The target was a PIG-L family deacetylase from Bacteroidales. Its binding site was a largely hydrophobic surface where helices met the edge of a β-sheet, bordered by loops and charged side chains.

Target sequence: MNRREMLKASGTLLAGMTLFGPQALAAATTENPTDRKSSKSASKRKALVIGAHPDDPENVGGTMLLLREAGWDVAAVYMTRGEGGIKGKTGDEAAAIRTEEAIEACKILDVRPIFMTQIDGNTEINKERYAEMREVIAAEQPDLVITHWPIDGHPDHRVCSLLVYDAWRRLGYNFELYYFETMTGTQTQYFQPTDYVDISRVAERKHKAYFAHVSQNTTKSFARYHDRVERFRGLEFRCERAEAFVHLRRDTSDIEF

Starting minibinder, 63 residues: MVYLIIIGPNVVIAFHDPDAPPEMARLIRELQAAPPEEKRRLAEKVRRYARENGDRLNIVYSD

Backbone model:
């Protein structure tokens, strides 16, 4: 079985809820998201990239740069400040350092940083945390949200993914939801991409933003992992480098909730 | 197939499956390379192709 056939089979399994056909396309085209957001028509379109820790949204740095070039308002949302991420530092010291690194990365990407209140390594799923994520997303009124693929080796990535999914449901599915992979190659499991974006033209700037996270050994992590993943997705998309996603879709025509 | 195409003043972003039919992939590349005054015309060609093939297409214009 070649890789393409394996991806299609796995993608079919993961996207077993997806609907294809003229009827679904016509419905989506007729119900243009801009019409659904008419009260918002005077403001720019908005995307949120929501990650668990400083450096996580930067996995989507190429797409974020392209969205900025398209005139979108873009925010990188950090669920934590990376409090547990620096050996030999207190949580407060690590948070201060990693917050500064994330702010610098966002400056390079030309995106807004937003920090939430969860603590790295001690993230929670409860009513308060559901409300916090929902309120952050609702206040921004995004057209597009991108967050962690849920089957990930890191518990904080799984928490972040679940909280965003819940917000999507509770806000009435009123934004497009995509999932990104963690660029380490070993943390993300059963990730069967449905969509790719060619990031070749902006890749160097994405990498500079990722390298702003000096405390995380990002030049070493890039050389070992991120470089390979981007090139591999590029190979699949017939370009130099790509970012890959799973689009989680709601059927708007034939499914009642 | 499902496509999301974002048309900005200086860039066209396309989210799609790498197995998009060769003609659609070509139309999308054409749209991405187009000067501003041609983008709406080429976007209509993309819509026509998607419609004729039963594809799901979302085109978003932005400044």

Every structure here was modelled, and each effect on binding came from a calculation rather than an experiment.

In the starting model, the binder's second strand laid V11, I13 and F15 across the site, and its H16 paired backbone to backbone with target Y196. The first and third strands reached target W72 on one side and R249 on the other. Each round made one substitution in the parent sequence, the best design up to that point, and only improvements were carried forward.

With F15N, in round 1, the predicted association with the target deteriorated. Binder F15 had rested against target T63, Y178, D195, V197 and F245, whereas the variant could not be placed reliably. A small polar amide was probably a poor replacement for a ring in this partly aromatic pocket.

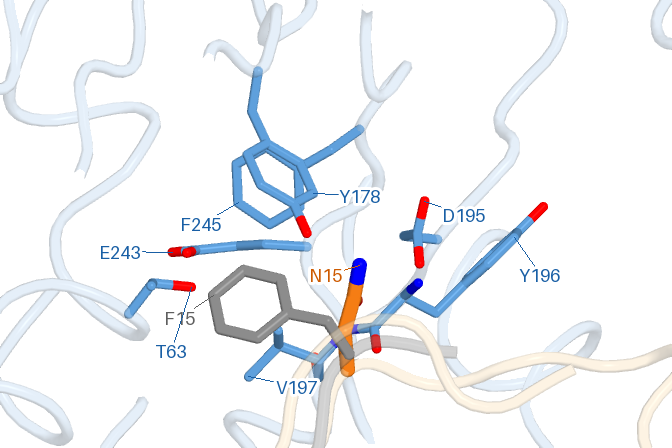
F15N, with the old side chain in gray, the new one in orange and target residues, including Y178, V197 and F245, in blue. Dashes in these pictures mark polar contacts in a single prediction; some don't hold up in repeat predictions, and the text doesn't count them.

In round 2, I59R produced looser predicted binding than the parent sequence. Binder I59, on the third strand, had made no consistent contact with the target, and the variant's pose was uncertain, so the contacts did not explain the loss.

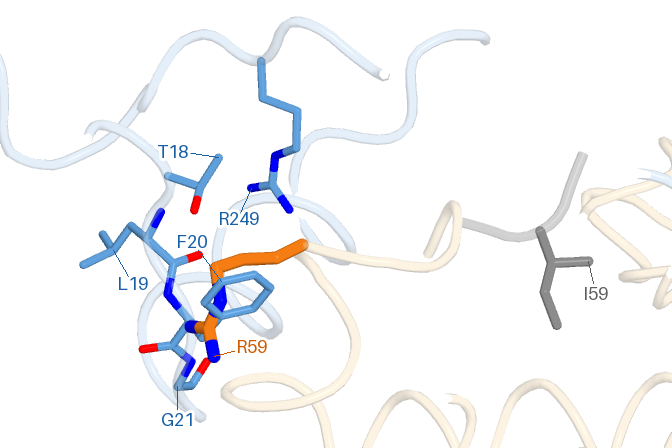
I59R, shown with target L19, F20 and R249.

The computed effect of I13E in round 3 was reduced engagement of the target. Binder I13 had lain against target L66, L67 and V197, and the variant found no clear placement. Burying a carboxylate among these nonpolar side chains would probably cost it its water without supplying a partner for the charge.

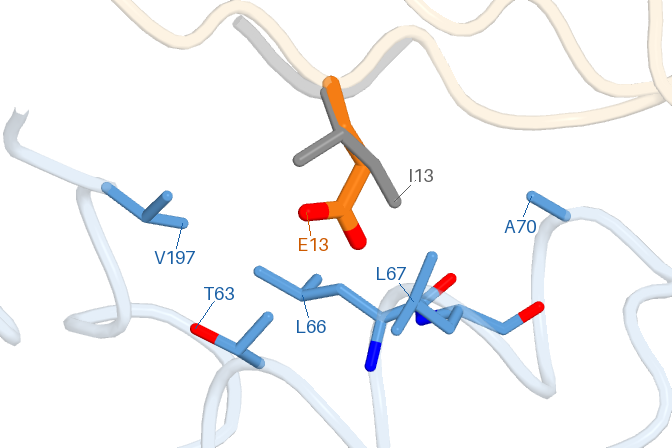
I13E among target L66, L67 and V197.

The Y61Q variant of round 4 probably bound less strongly, going by the model. Binder Y61, on the third strand, had only grazed target R45, and glutamine gave no dependable pose. So marginal a contact hardly accounted for the result; the ring may have supported the binder's own fold.

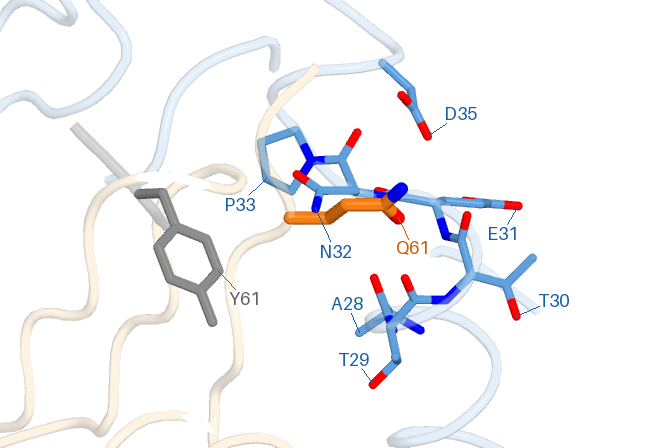
Y61Q, shown with the target stretch from A28 to P33.

In round 5, the P9W variant was predicted to bind the target worse. Binder P9 had sat in the loop between the first two strands, against target A70. No convincing complex emerged with tryptophan, which may have been too bulky there or lacked the rigidity that proline gave the turn.

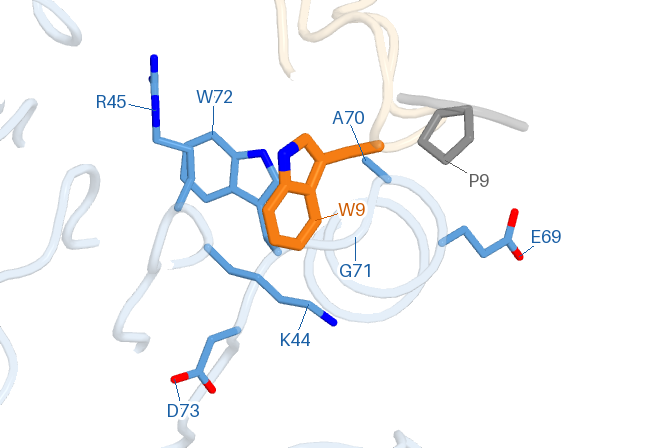
P9W beside target E69, A70, G71 and W72.

According to the prediction for round 6, V11H made the binder worse at holding the target. Binder V11 had leaned on E69 and A70 at the end of a target helix, while the variant's position was unresolved. A larger, more polar imidazole probably fitted this surface less well than a compact aliphatic group.

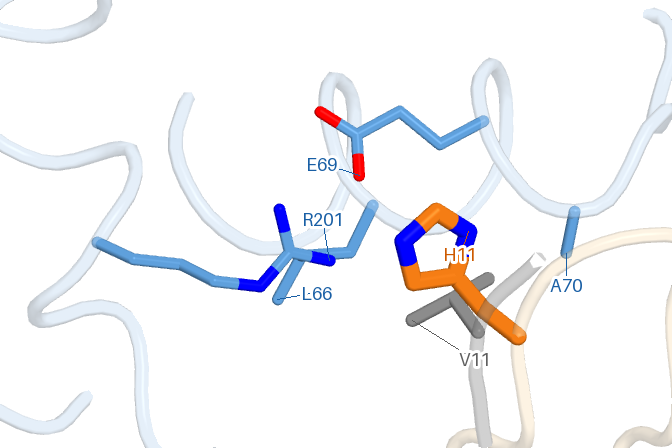
V11H with target L66, E69, A70 and R201.

With V60D, in round 7, the modelled association seemed to weaken. Binder V60, on the third strand, had touched target R45 and W72. Aspartate might in principle have paired with the arginine, but no trustworthy pose supported that, and a charge may have suited the neighbouring indole poorly. Aspartate also tends to favor strands less than valine does.

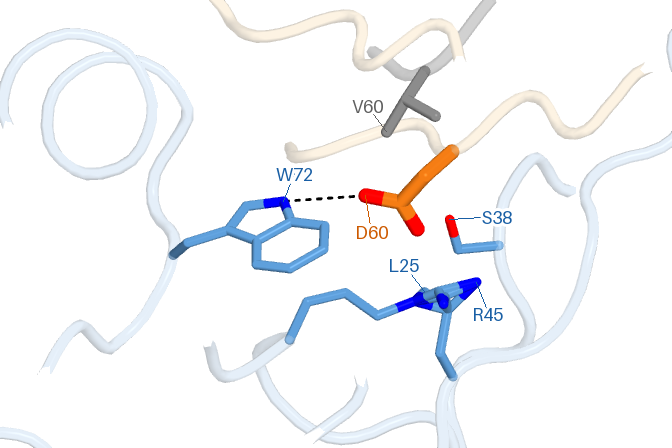
V60D near target R45 and W72.

In round 8, G8S produced tighter predicted binding and entered the parent sequence. Binder G8, at the end of the first strand, had only brushed target A70; serine settled against it, and the binder's position shifted. The small side chain may have filled a gap or steadied the backbone ahead of the turn.

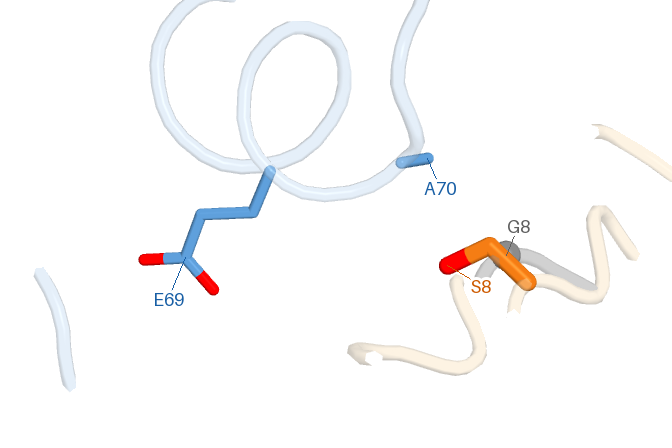
G8S beside target E69 and A70.

Computed target engagement with R56Y, in round 9, was comparable to that of the parent sequence, which kept R56. This third-strand arginine had stood close to the like charge of target R249, and tyrosine lay against R249 instead. Removing the apparent repulsion brought no clear gain, perhaps because water already screened the charges.

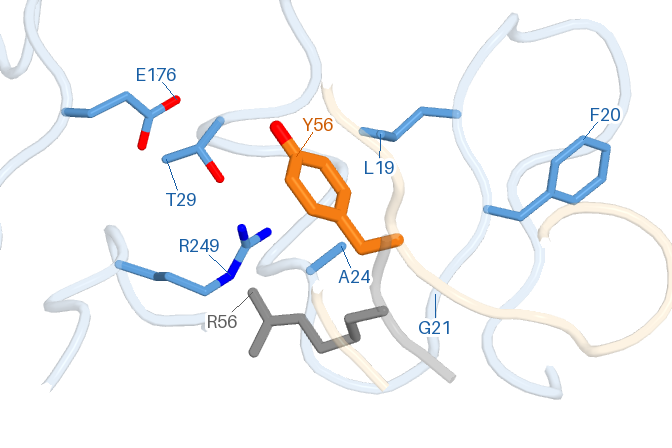
R56Y with target F20, E176 and R249.

The V2Y variant of round 10 was expected to bind more strongly and became the parent sequence. Binder V2, on the first strand, had contacted only target R249. Tyrosine kept that contact, reached target H247 and formed a hydrogen bond with target E176, while the pose shifted. Its longer reach and polar tip plausibly suited this charged rim of the site.

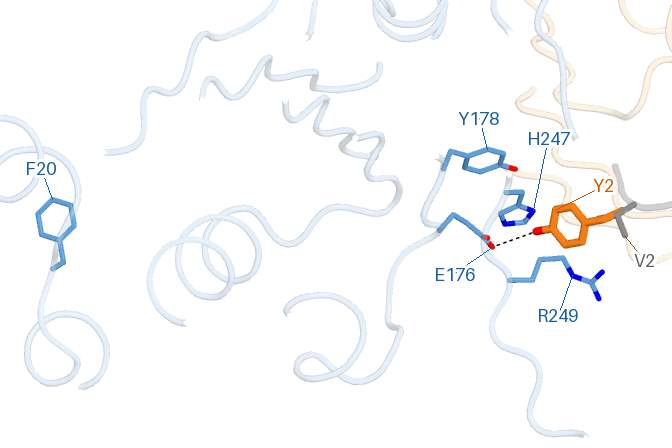
V2Y with target E176, Y178, H247 and R249.

In round 11, the F15M variant bound the target worse in the model. Methionine preserved the phenylalanine's contacts with target Y178, V197 and F245 but lost T63, and the binder moved. Hydrophobicity alone seemed insufficient, as a flexible chain probably filled the pocket less completely than a flat ring.

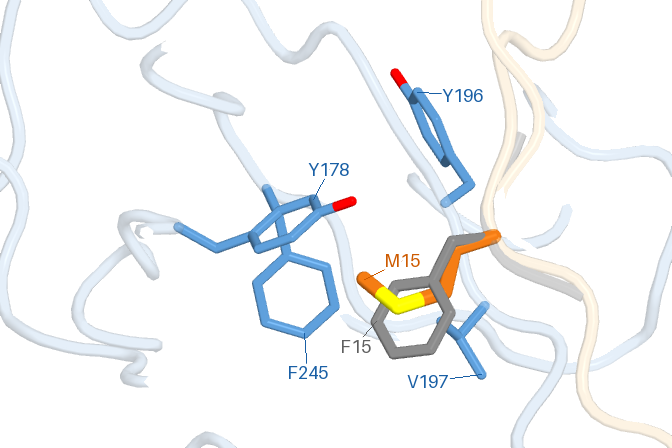
F15M among target Y178, Y196, V197 and F245.

According to the prediction for round 12, I13A made the binder far worse at holding the target. In the parent sequence, I13 covered target L66 and L67; with alanine, no reliable complex was found. Together with I13E, this suggested that the position needed nonpolar bulk, beyond simply being uncharged.

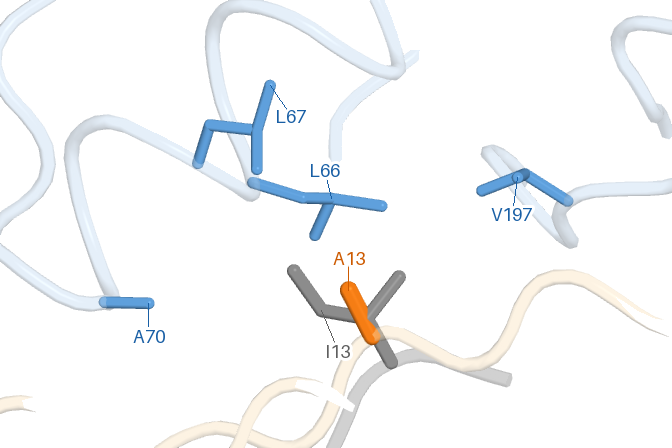
I13A facing target L66, L67, A70 and V197.

With F15Y, in round 13, the predicted association deteriorated sharply. Binder F15 had fitted among target T63, Y178, V197 and F245, and adding one hydroxyl left the binding mode undefined. The pocket probably offered neither room nor a hydrogen-bond partner at the tip of the ring.

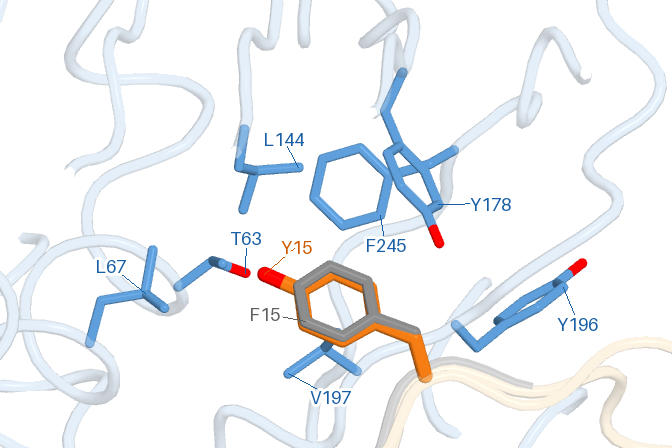
F15Y with target T63, L67, L144, Y178, V197 and F245.

In round 14, Y2N produced predicted binding roughly equivalent to that of the parent sequence, so Y2 stayed. Asparagine touched target R249 but gave up the contact with H247 and the hydrogen bond to E176. Those interactions therefore seemed dispensable, and contacts alone did not explain tyrosine's earlier advantage over valine.

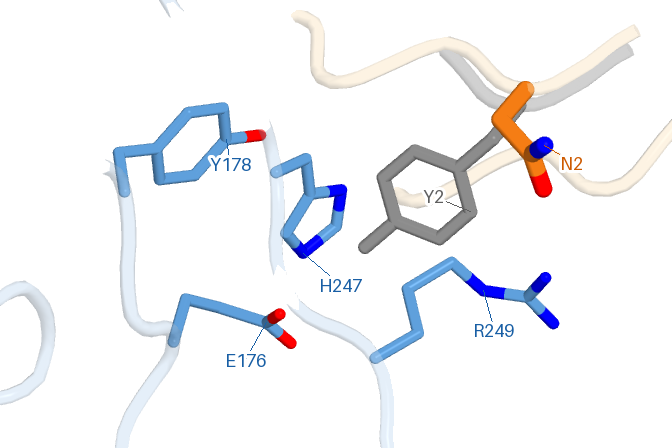
Y2N with target E176, Y178, H247 and R249.

The computed effect of Y2Q in round 15 was to leave engagement about the same, and Y2 was again retained. In place of the tyrosine's contacts, glutamine made hydrogen bonds to target D195, H247 and R249. Such bonds may have gained little because they replaced bonds to water, and this rim appeared to accept several neutral polar side chains.

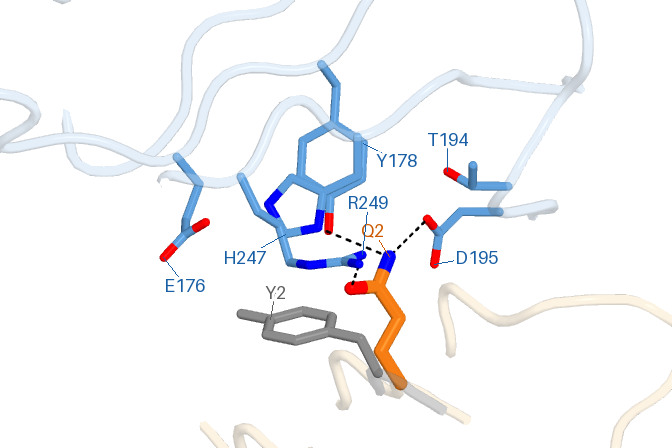
Y2Q with target E176, D195, H247 and R249.

The P18A variant of round 16 probably bound more strongly, by the calculation, and was carried forward. Binder P18, in the loop after the second strand, had rested on target Y196 and F237. Alanine kept both and added target E236, while binder D17 gained a contact with target T194. Removing the proline's constraint may have let the loop lie closer to the target.

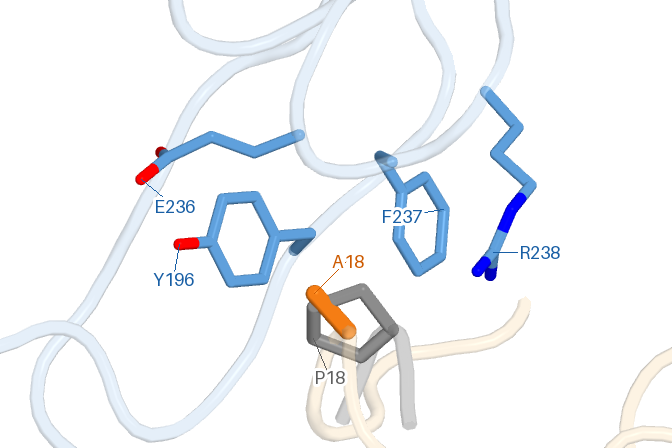
P18A beside target Y196, E236, F237 and R238.

In round 17, the I6M variant was predicted to bind the target far worse. Binder I6, on the first strand, had pressed against target W72, and the methionine variant could not be positioned with any certainty. The β-branched isoleucine may have supported the strand and presented a firmer shape to the indole.

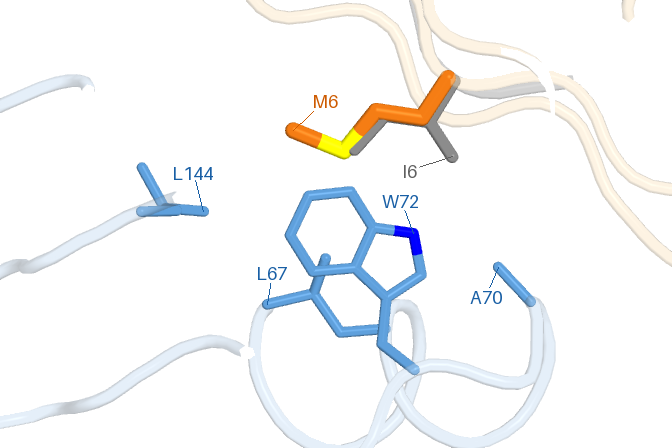
I6M with target L67, A70, W72 and L144.

The best design overall was V2Y/G8S/P18A. Its predicted binding was far better than that of the starting design, and its interface was modelled with confidence.

Final sequence: MYYLIIISPNVVIAFHDADAPPEMARLIRELQAAPPEEKRRLAEKVRRYARENGDRLNIVYSD

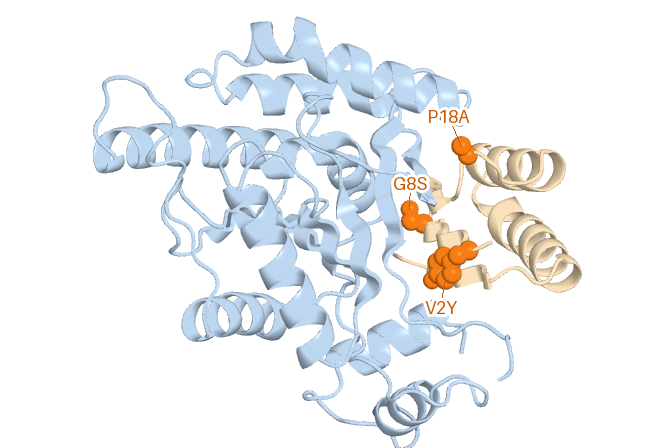
The final complex, with the target in pale blue, the binder in pale orange and the V2Y/G8S/P18A side chains as orange spheres.

The predictions favored a binder that laid a nonpolar strand across the site. That meant phenylalanine at binder position 15 for the pocket of target T63, Y178, V197 and F245, a bulky aliphatic residue at 13 for target L66 and L67, and a compact one at 11 for target E69 and A70. Branched hydrophobic residues at binder positions 6 and 60 supported it, against target W72 and R45 respectively. In the final model, binder H16 and D17 also paired through their backbones with target Y196 and T194.

Around that core, the predictions preferred serine over glycine at binder position 8, alanine over proline at 18, and tyrosine, asparagine or glutamine at 2, while 56 accepted arginine or tyrosine. They disfavored a negative charge at 13 or 60, a shortened side chain at 13, large rings at 9 or 11, methionine at 6 or 15, and polar groups at 15, even a single hydroxyl. They also argued against the polar replacements tried at binder I59 and Y61, although those residues scarcely met the target.